# Designing a nanobody against a GPP34 protein

The target is a Golgi phosphoprotein 3 (GPP34) family protein from Streptosporangiaceae, possibly a single domain of it.

Target sequence: MHDNSTGRIRLHARLAGLGLAAAILGELMLTGRTTVGLAAGQIRLVVLDTTPPEDALVRTALGHIIAEPSHRFHTWLQFFARTALADVAARMTAEGLLRPPGGRLSRRQAPADVNVAAWPGGRVNLAIQRGERLNVQDSVLLGLLVATGGNRLVLWEQSPKYFADSIAALPAPLRELIAQTEAAVGDSIISRR

The site combines a strand running from Thr34 to Leu38, helical residues at Met29, Leu30 and Ala172 to Glu176, and the loop residues Gly32, Leu48 and Pro171. The binder is a 120-residue nanobody that begins without a reliably modelled pose.

Starting sequence: EVQLVESGGGLVQPGGSLRLSCAASGFTISTYDMAWFRQAPGKEREFVAESFWTGVTKYGASVVGRFTMSRDDSKNTVYLQMNSLRAEDTAVYYCAASNGVTVREAADYWGQGTLVTVSS

Predicted complex (target, then binder):
């Protein structure tokens, strides 16, 4: 059965998972644990610092990268995307930021609820409204929201120039993160059929 | 126009110290990976130090513990403090910057270099 709403829900969950996985990888870059490198024409994550991060999800991601450092960036993004939505939703439910999933027939949080709760919508929306410059962290999070379409759920205004200017001001590893996320989103849309 | 201008090189005795500066213009160093390299006569260019835009620093094995790299974003300048200098530290020292993947692989900008001579 090709229920458009069921297919739309699975695609939104996939895109939300990609955005959250990319945010975890972005945190590793922001805290100096990894950067982006080029080896044999392939974009890869390079470990700079093995000090465990405080965040358990980020710490687990770093552990995987340390153990198998030769994978392409795209491979890591897809790997973490498989579980990122569920893992973030479970943590936020345990912290009281989301209500538990409804009933035993609904084993997953709605992607919209997780996106609203997981992203810094309030401060980003106020900055856009006031024409204020975002810091590096919020700029990369904005870029990931835009790359995955989550901006339509989280942001009051759609301001393409503001988005583009914020992304262009980022350090190159974070711009590459956003570009890789956009490519992965494109792949997911094509495979939706 | 982008420029990196090194300064502070000179003649120093073994065991001495020097501080190199690299002033950047045409871009803001705060979002760049910055690095120092050196090249002695007849040798390949050698990695000395790098400072990632996050503030993480890395050093070449031959200089770790003796050299310290730092940034001053307000002056758009990076520094290399060189202590306990040895004759083998004699080289032209180059500043480099990358807005790409890594400065060690493919620097976008290079300075013209400053000569450091360590001689007794």
């Amino acid at each position: 059965m090709h229920d458009n709403s069921t297919g739309r829900i699975r695609l939104h969950a996939r895109l939300a998972g990609l955005g959250l996985a990319a945010a975890i990888l972005g945190e590793l870059m922001l805290t100096g644990r990894t950067t982006v490198g080029l080896a044999a024409g392939q974009i890869r994550l390079v470990v700079l610092d093995t000090t465990p991060p405080e965040d358990a999800l980020v710490r687990t991601a770093l552990g995987h990268i340390i153990a198998e450092p030769s994978h392409r960036f795209h491979t890591w993004l897809q790997f973490f995307a498989r579980t990122a939505l569920a893992d973030v939703a479970a943590r936020m439910t345990a912290e009281g930021l989301l209500r538990p999933p409804g009933g035993r027939l609904s084993r997953r949080q709605a992607p919209a609820d997780v996106n609203v709760a997981a992203w810094p919508g309030g401060r980003v929306n106020l900055a856009i409204q006031r024409g204020e410059r975002l810091n590096v962290q919020d700029s990369v999070l904005l870029g990931l929201l835009v790359a995955t379409g989550g901006n339509r759920l989280v942001l009051w205004e759609q301001s393409p120039k503001y988005f583009a200017d914020s992304i262009a001001a980022l350090p190159a590893p974070l711009r590459e993160l956003i570009a890789q996320t956009e490519a992965a989103v494109g792949d997911s849309i094509i495979s939706r059929r | 126009e982008v420029q990196l201008v090194e300064s502070g090189g000179g003649l120093v005795q073994p065991g001495g110290s020097l501080r190199l500066s690299c002033a950047a213009s045409g871009f803001t160093i705060s979002t760049y990976d910055m690095a120092w390299f050196r090249q002695a006569p007849g040798k390949e260019r050698e990695f000395v130090a790098e400072s990632f835009w996050t503030g993480v620093t890395k050093y070449g094995a031959s200089v770790v513990g003796r050299f310290t790299m730092s940034r001053d974003d307000s002056k758009n300048t990076v520094y290399l403090q060189m202590n306990s200098l040895r004759a083998e530290d004699t080289a032209v020292y180059y500043c480099a910057a990358s807005n790409g993947v890594t400065v060690r692989e493919a620097a976008d900008y290079w300075g013209q270099g400053t000569l450091v001579t360590v001689s007794s």

None of these nanobodies has been made or tested; all structures and outcomes are computed. Every substitution is in the nanobody, and each design is compared with the baseline, the best design so far. Numbering is sequential along each chain, rather than following an antibody scheme.

## Isoleucine in place of Lys58, histidine in place of Val101

Problem: What happens when CDR2 loses a charge and CDR3 gains a polar ring?

Solution: The pair is computed to be unfavorable. Neither version docks convincingly, so contacts offer no explanation.

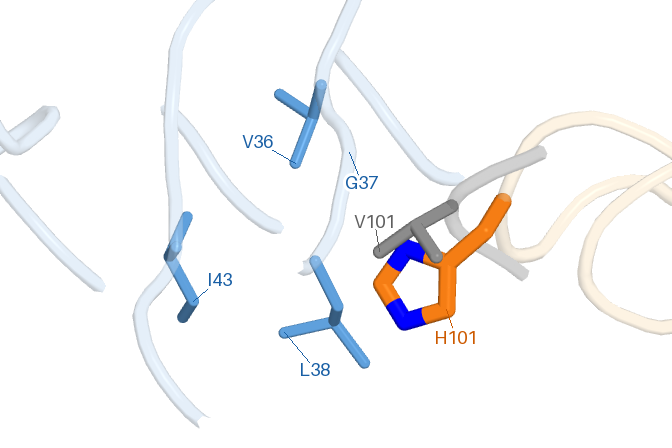
Histidine in place of Val101 near target Val36, Gly37, Leu38 and Ile43, with the old side chain gray, the new one orange and the target blue. In every panel, a dashed line is a polar contact in that particular model; the text goes by what most predictions agree on, which may be fewer bonds.

## Leucine in place of Phe52

Problem: How does a smaller, nonaromatic hydrophobe fare in CDR2?

Solution: The modelled interface deteriorates. The pose remains uncertain, so the loss cannot be tied to any contact of the ring.

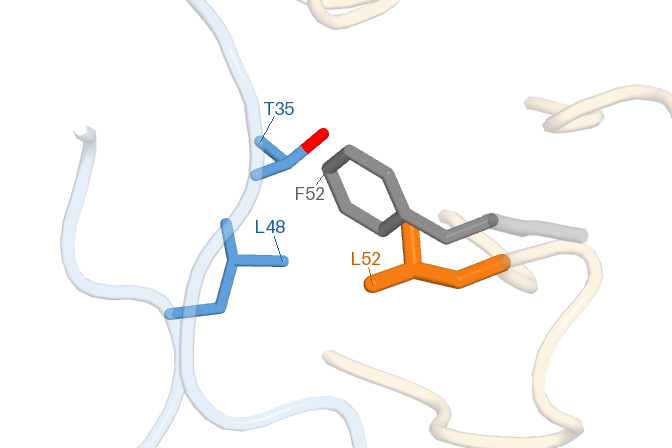
Leucine in place of Phe52, beside target Thr35 and Leu48.

## Glycine in place of Ala106

Problem: What does removing a methyl group from CDR3 do?

Solution: This is computed to be unfavorable. Glycine allows more backbone freedom, but without a dependable pose the cause is unknown.

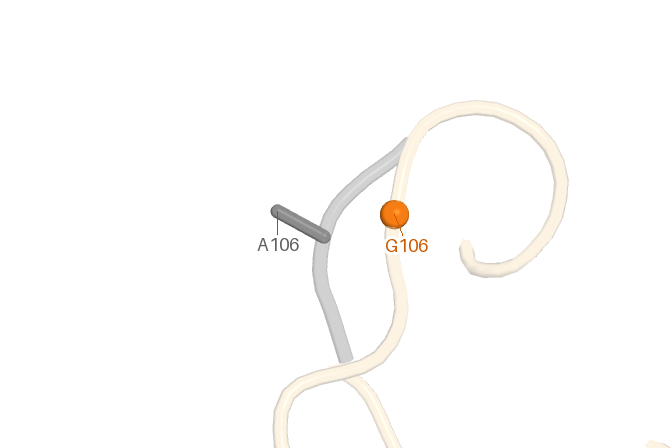
Glycine in place of Ala106, with no target residue close enough to draw.

## Leucine in place of Phe52, isoleucine in place of Val101

Problem: How does Leu52 fare alongside a larger hydrophobe in CDR3?

Solution: Again the modelled interface deteriorates. The placement is still unreliable, and isoleucine's own effect is unresolved.

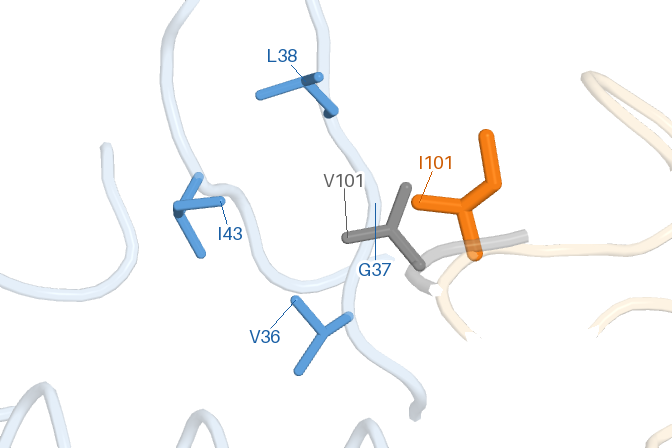
Isoleucine in place of Val101, near target Val36, Gly37, Leu38 and Ile43.

## Lysine in place of Thr31, isoleucine in place of Val56

Problem: What comes of a positive charge in CDR1 and extra bulk in CDR2?

Solution: The computed effect is unfavorable, with no trustworthy pose to show why.

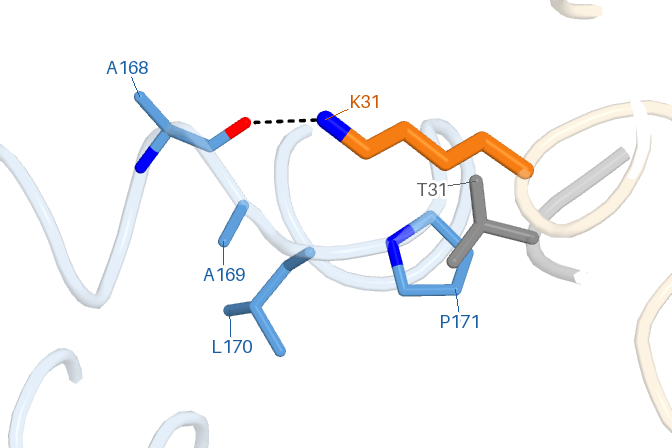
Lysine in place of nanobody Thr31, near target Ala168, Ala169, Leu170 and Pro171.

## Serine in place of Thr31, leucine in place of Thr54

Problem: What if one threonine shrinks in CDR1 while another turns hydrophobic in CDR2?

Solution: Together they are computed to be unfavorable. Docking stays ambiguous, and their effects cannot be separated.

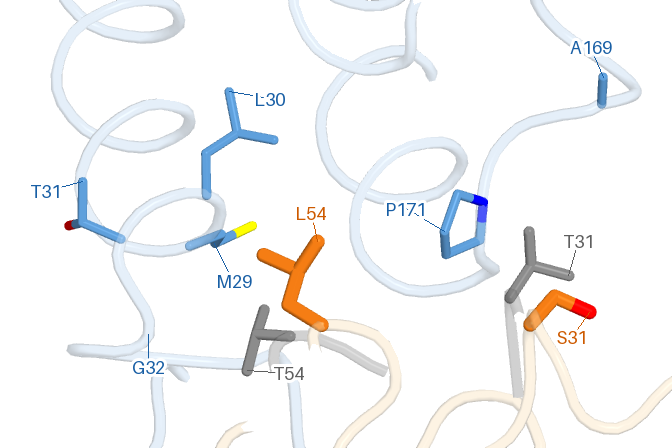
Leucine in place of Thr54 and serine in place of nanobody Thr31, with target Met29 to Gly32, Ala169 and Pro171.

## Methionine in place of Trp53

Problem: Can a flexible chain stand in for CDR2's large indole ring?

Solution: The modelled interface deteriorates. Methionine gives up a flat surface and a hydrogen bond donor, but neither pose is firm enough to show whether that matters.

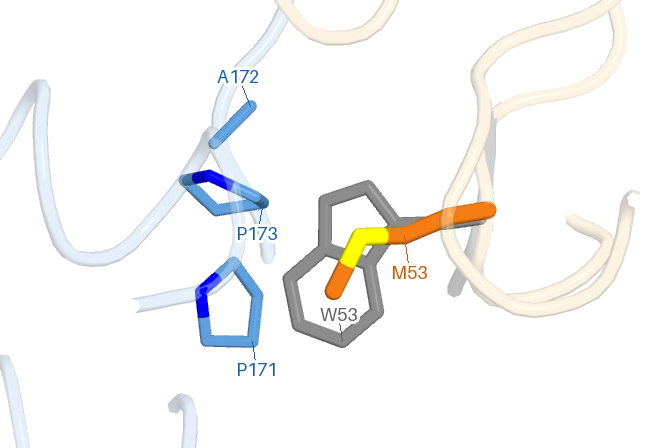
Methionine in place of Trp53 near target Pro171, Ala172 and Pro173, with the old binder overlaid on the new pose.

## Aspartate in place of Val56, alanine in place of Gly100

Problem: How do an acid in CDR2 and an added methyl group in CDR3 fare?

Solution: The combination is computed to be unfavorable and yields no interpretable pose. The starting sequence remains the baseline.

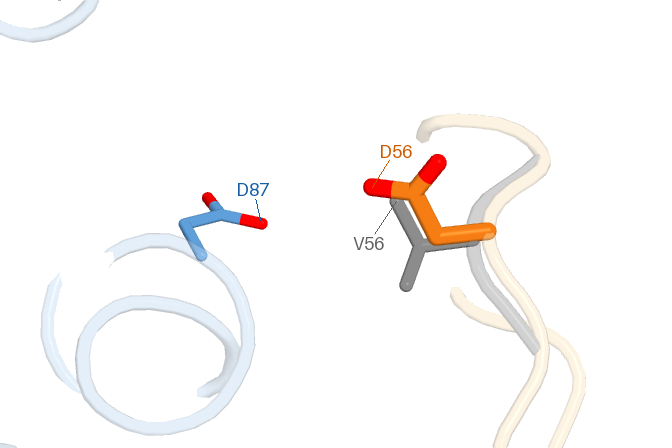
Aspartate in place of Val56 near target Asp87, with the old binder overlaid on the new pose.

## Asparagine in place of Thr54

Problem: What does a short amide do at this CDR2 position?

Solution: The modelled interface improves greatly, and this design becomes the baseline. A well-defined pose appears, with Asn54 hydrogen bonding to the backbone of target Met29 and Thr34.

Asparagine's amide can both donate and accept hydrogen bonds, and it reaches farther than threonine's hydroxyl. It probably anchors CDR2, where Phe52, Trp53 and Val56 also meet the target.

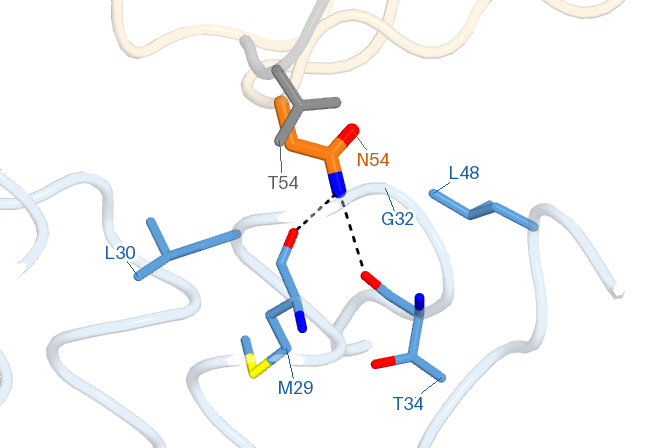
Asparagine in place of Thr54, among target Met29, Leu30, Gly32, Thr34 and Leu48.

## Methionine in place of Phe52, glutamine in place of Asn54

Problem: How does CDR2 respond to two more flexible side chains?

Solution: The result is computed to be unfavorable. Phe52 lies against target Thr35 and Leu48, whereas Met52 only grazes Leu48. Gln54 keeps the bond to Met29 and rests on Leu30 and Gly32, but loses Thr34.

Nanobody Trp53 also loses its hydrogen bond to Thr35 and its packing with Pro173, and Val56 leaves Gly32. New CDR3 contacts apparently fail to compensate. Either substitution could be responsible.

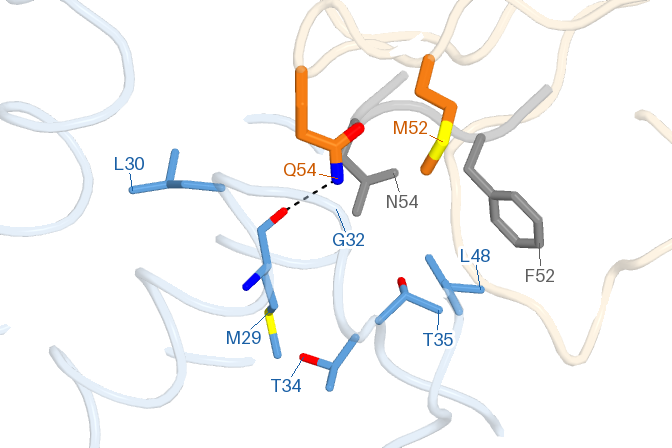
Glutamine in place of Asn54 and methionine in place of Phe52, with target Met29, Leu30, Gly32, Thr34, Thr35 and Leu48.

## Threonine in place of Asn54, glutamate in place of Thr102

Problem: What happens when CDR2 regains its threonine and CDR3 gains an acid?

Solution: The modelled interface deteriorates sharply, and the defined pose disappears. Thr102 has no stable target contact to lose, so removing Asn54's backbone bonds is the likelier cause, though glutamate may contribute.

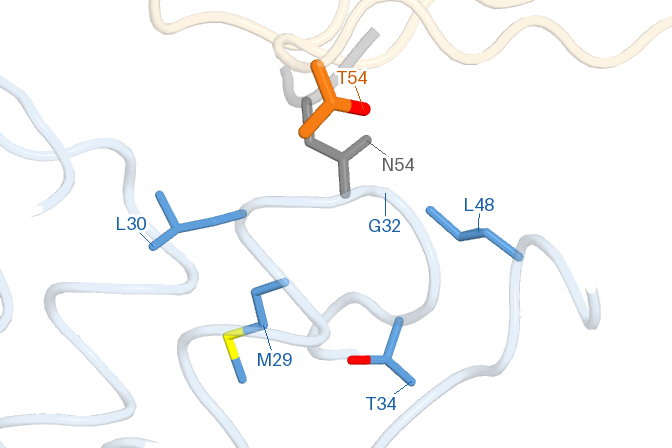
Threonine in place of Asn54, near target Met29, Leu30, Gly32, Thr34 and Leu48.

## Glycine in place of Thr102, arginine in place of Ala106

Problem: How does CDR3 take to losing one side chain and lengthening another?

Solution: The pair is computed to be favorable, and both join the baseline. Neither position steadily touches the target before or after, so contacts do not explain the gain. A change in loop shape is one possibility.

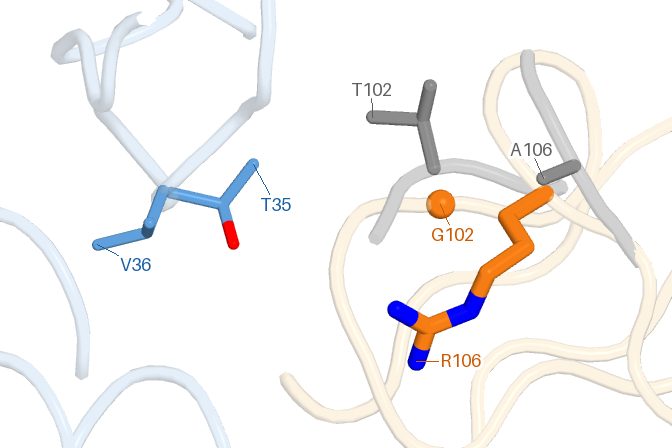
Glycine in place of Thr102 and arginine in place of Ala106, with target Thr35 and Val36.

## Glutamine in place of Thr31 and of Asn54

Problem: What do longer amides do in CDR1 and CDR2?

Solution: The modelled interface deteriorates, despite several added contacts. Gln31 retains threonine's packing on target Pro171 and adds hydrogen bonds to the backbone of Ala169 and Ala172. Gln54 keeps the Met29 and Thr34 bonds and touches Gly32, while CDR3 gains packing.

However, nanobody Trp53 loses its contact with Met29 and its bond to Thr35. That bond vanishes in both Gln54 designs, suggesting that the longer side chain disturbs its neighbor, although glutamine is never tested alone.

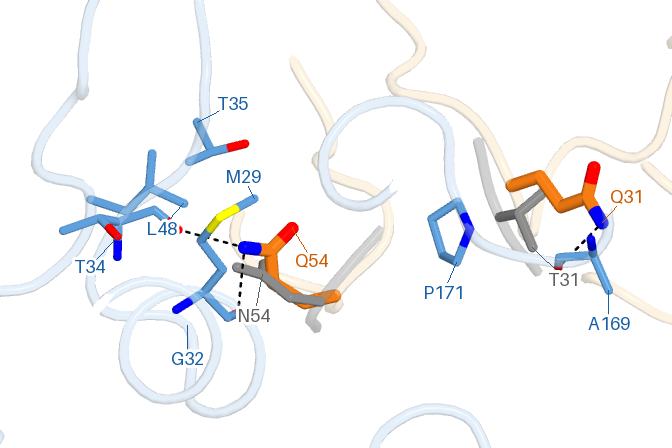
Glutamine in place of nanobody Asn54 and Thr31, with target residues including Met29, Thr34, Thr35, Ala169 and Pro171.

## Aspartate in place of Glu105

Problem: What changes when a CDR3 acid is shortened by one carbon?

Solution: The computed effect is favorable, and Asp105 enters the baseline. Glutamate only brushes target Leu38, whereas aspartate packs against it and hydrogen bonds to its backbone. The charge is unchanged, so the gain probably comes from geometry, with the shorter chain placing its carboxylate better.

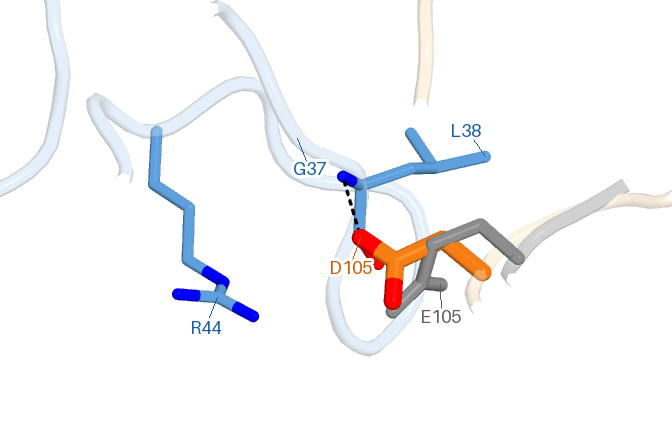
Aspartate in place of Glu105, near target Gly37, Leu38 and Arg44.

## Glycine in place of Asn54, phenylalanine in place of Gly100

Problem: What if CDR2 sheds its amide while CDR3 gains an aromatic ring?

Solution: This is computed to be strongly unfavorable, and the nanobody no longer has a reliable pose. Glycine cannot reproduce Asn54's side-chain bonds to target Met29 and Thr34, which may be explanation enough. Whether phenylalanine fits at position 100 remains open.

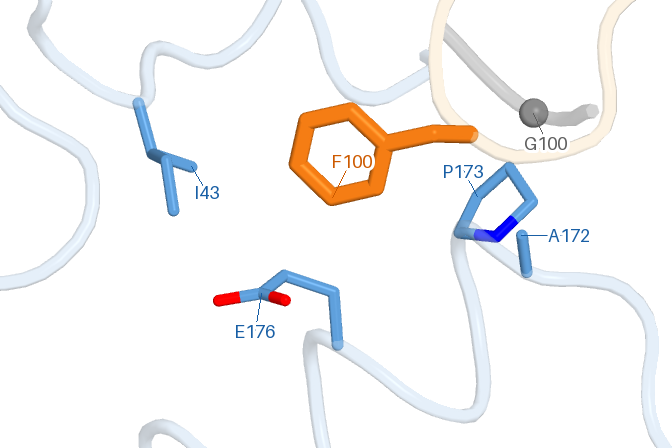
Phenylalanine in place of Gly100, near target Ile43, Ala172, Pro173 and Glu176.

## Asparagine in place of Asp33, leucine in place of Gly100

Problem: How do a neutralized CDR1 acid and a branched CDR3 hydrophobe fare?

Solution: The modelled interface improves, and both substitutions are carried forward. Gly100 only skims target Val36, Ala172 and Pro173, while Leu100 packs against Val36, Ala172 and Glu176. Nanobody Val101 also settles onto Val36.

Leucine seems to fill space between the target's strand and helix. Position 33 makes no consistent contact in either form, though an indirect effect is possible.

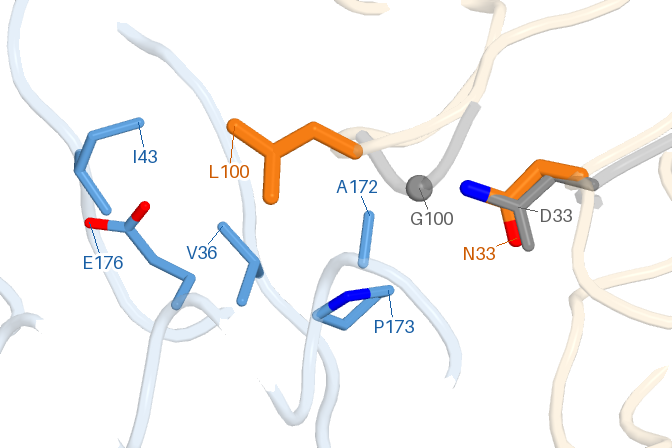
Leucine in place of Gly100 and asparagine in place of Asp33, with target Val36, Ile43, Ala172, Pro173 and Glu176.

## Glycine in place of Leu100

Problem: What happens when position 100 reverts while Asn33 stays?

Solution: The reversal is computed to be unfavorable, so Leu100 is kept. Its packing on target Val36, Ala172 and Glu176 gives way to glancing contacts. This isolates a predicted benefit from leucine, probably through burial of nonpolar surface. Asn33's own value remains unknown.

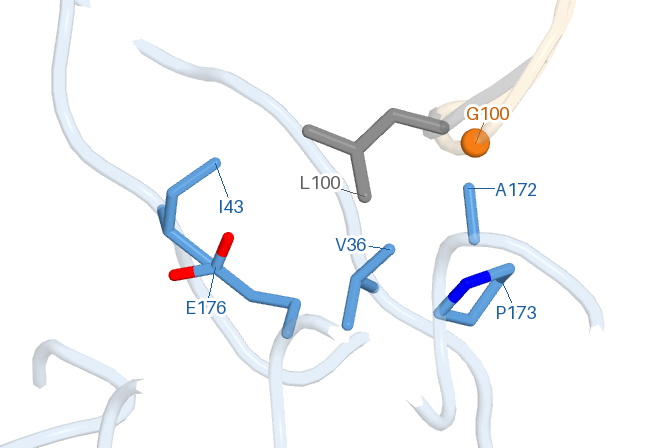
Glycine in place of Leu100, near target Val36, Ile43, Ala172, Pro173 and Glu176.

## The resulting nanobody

The best design carries Asn33, Asn54, Leu100, Gly102, Asp105 and Arg106. Its interface is confidently predicted and computed to be far better than the start.

Final sequence: EVQLVESGGGLVQPGGSLRLSCAASGFTISTYNMAWFRQAPGKEREFVAESFWNGVTKYGASVVGRFTMSRDDSKNTVYLQMNSLRAEDTAVYYCAASNLVGVRDRADYWGQGTLVTVSS

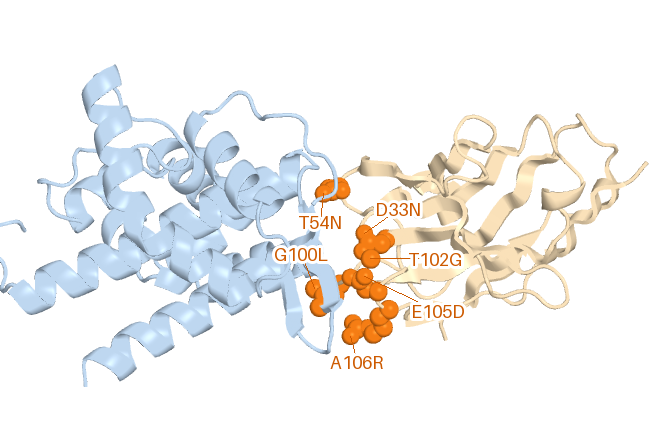
The final complex, with the target pale blue, the nanobody pale orange and side chains that differ from the start as orange spheres.

## What this target wants from a binder

The predictions favor short polar side chains that reach the target's backbone. Nanobody Asn54 is the clearest case, bonding to Met29 and Thr34, and Asp105 plays a similar role at Leu38.

Around these, they favor hydrophobic packing. In CDR2, Phe52 covers target Thr35 and Leu48, while Trp53 lies against Met29, Pro171, Pro173 and Leu174 and hydrogen bonds to Thr35. In CDR3, Leu100 spans Val36, Ala172 and Glu176, and Val101 rests along Val36 to Leu38.

Other modelled contacts are less well tested: nanobody Thr31 meets target Pro171, Val56 meets Gly32 and Leu48, Lys58 packs on Leu48 and bonds to its backbone, and Arg106 ends up against Leu38.

The predictions argue against replacing Asn54, lengthening Asp105 to glutamate or leaving glycine at position 100. More tentatively, they disfavor removing the aromatic rings at 52 and 53, or gaining contacts elsewhere at the expense of those Trp53 already makes.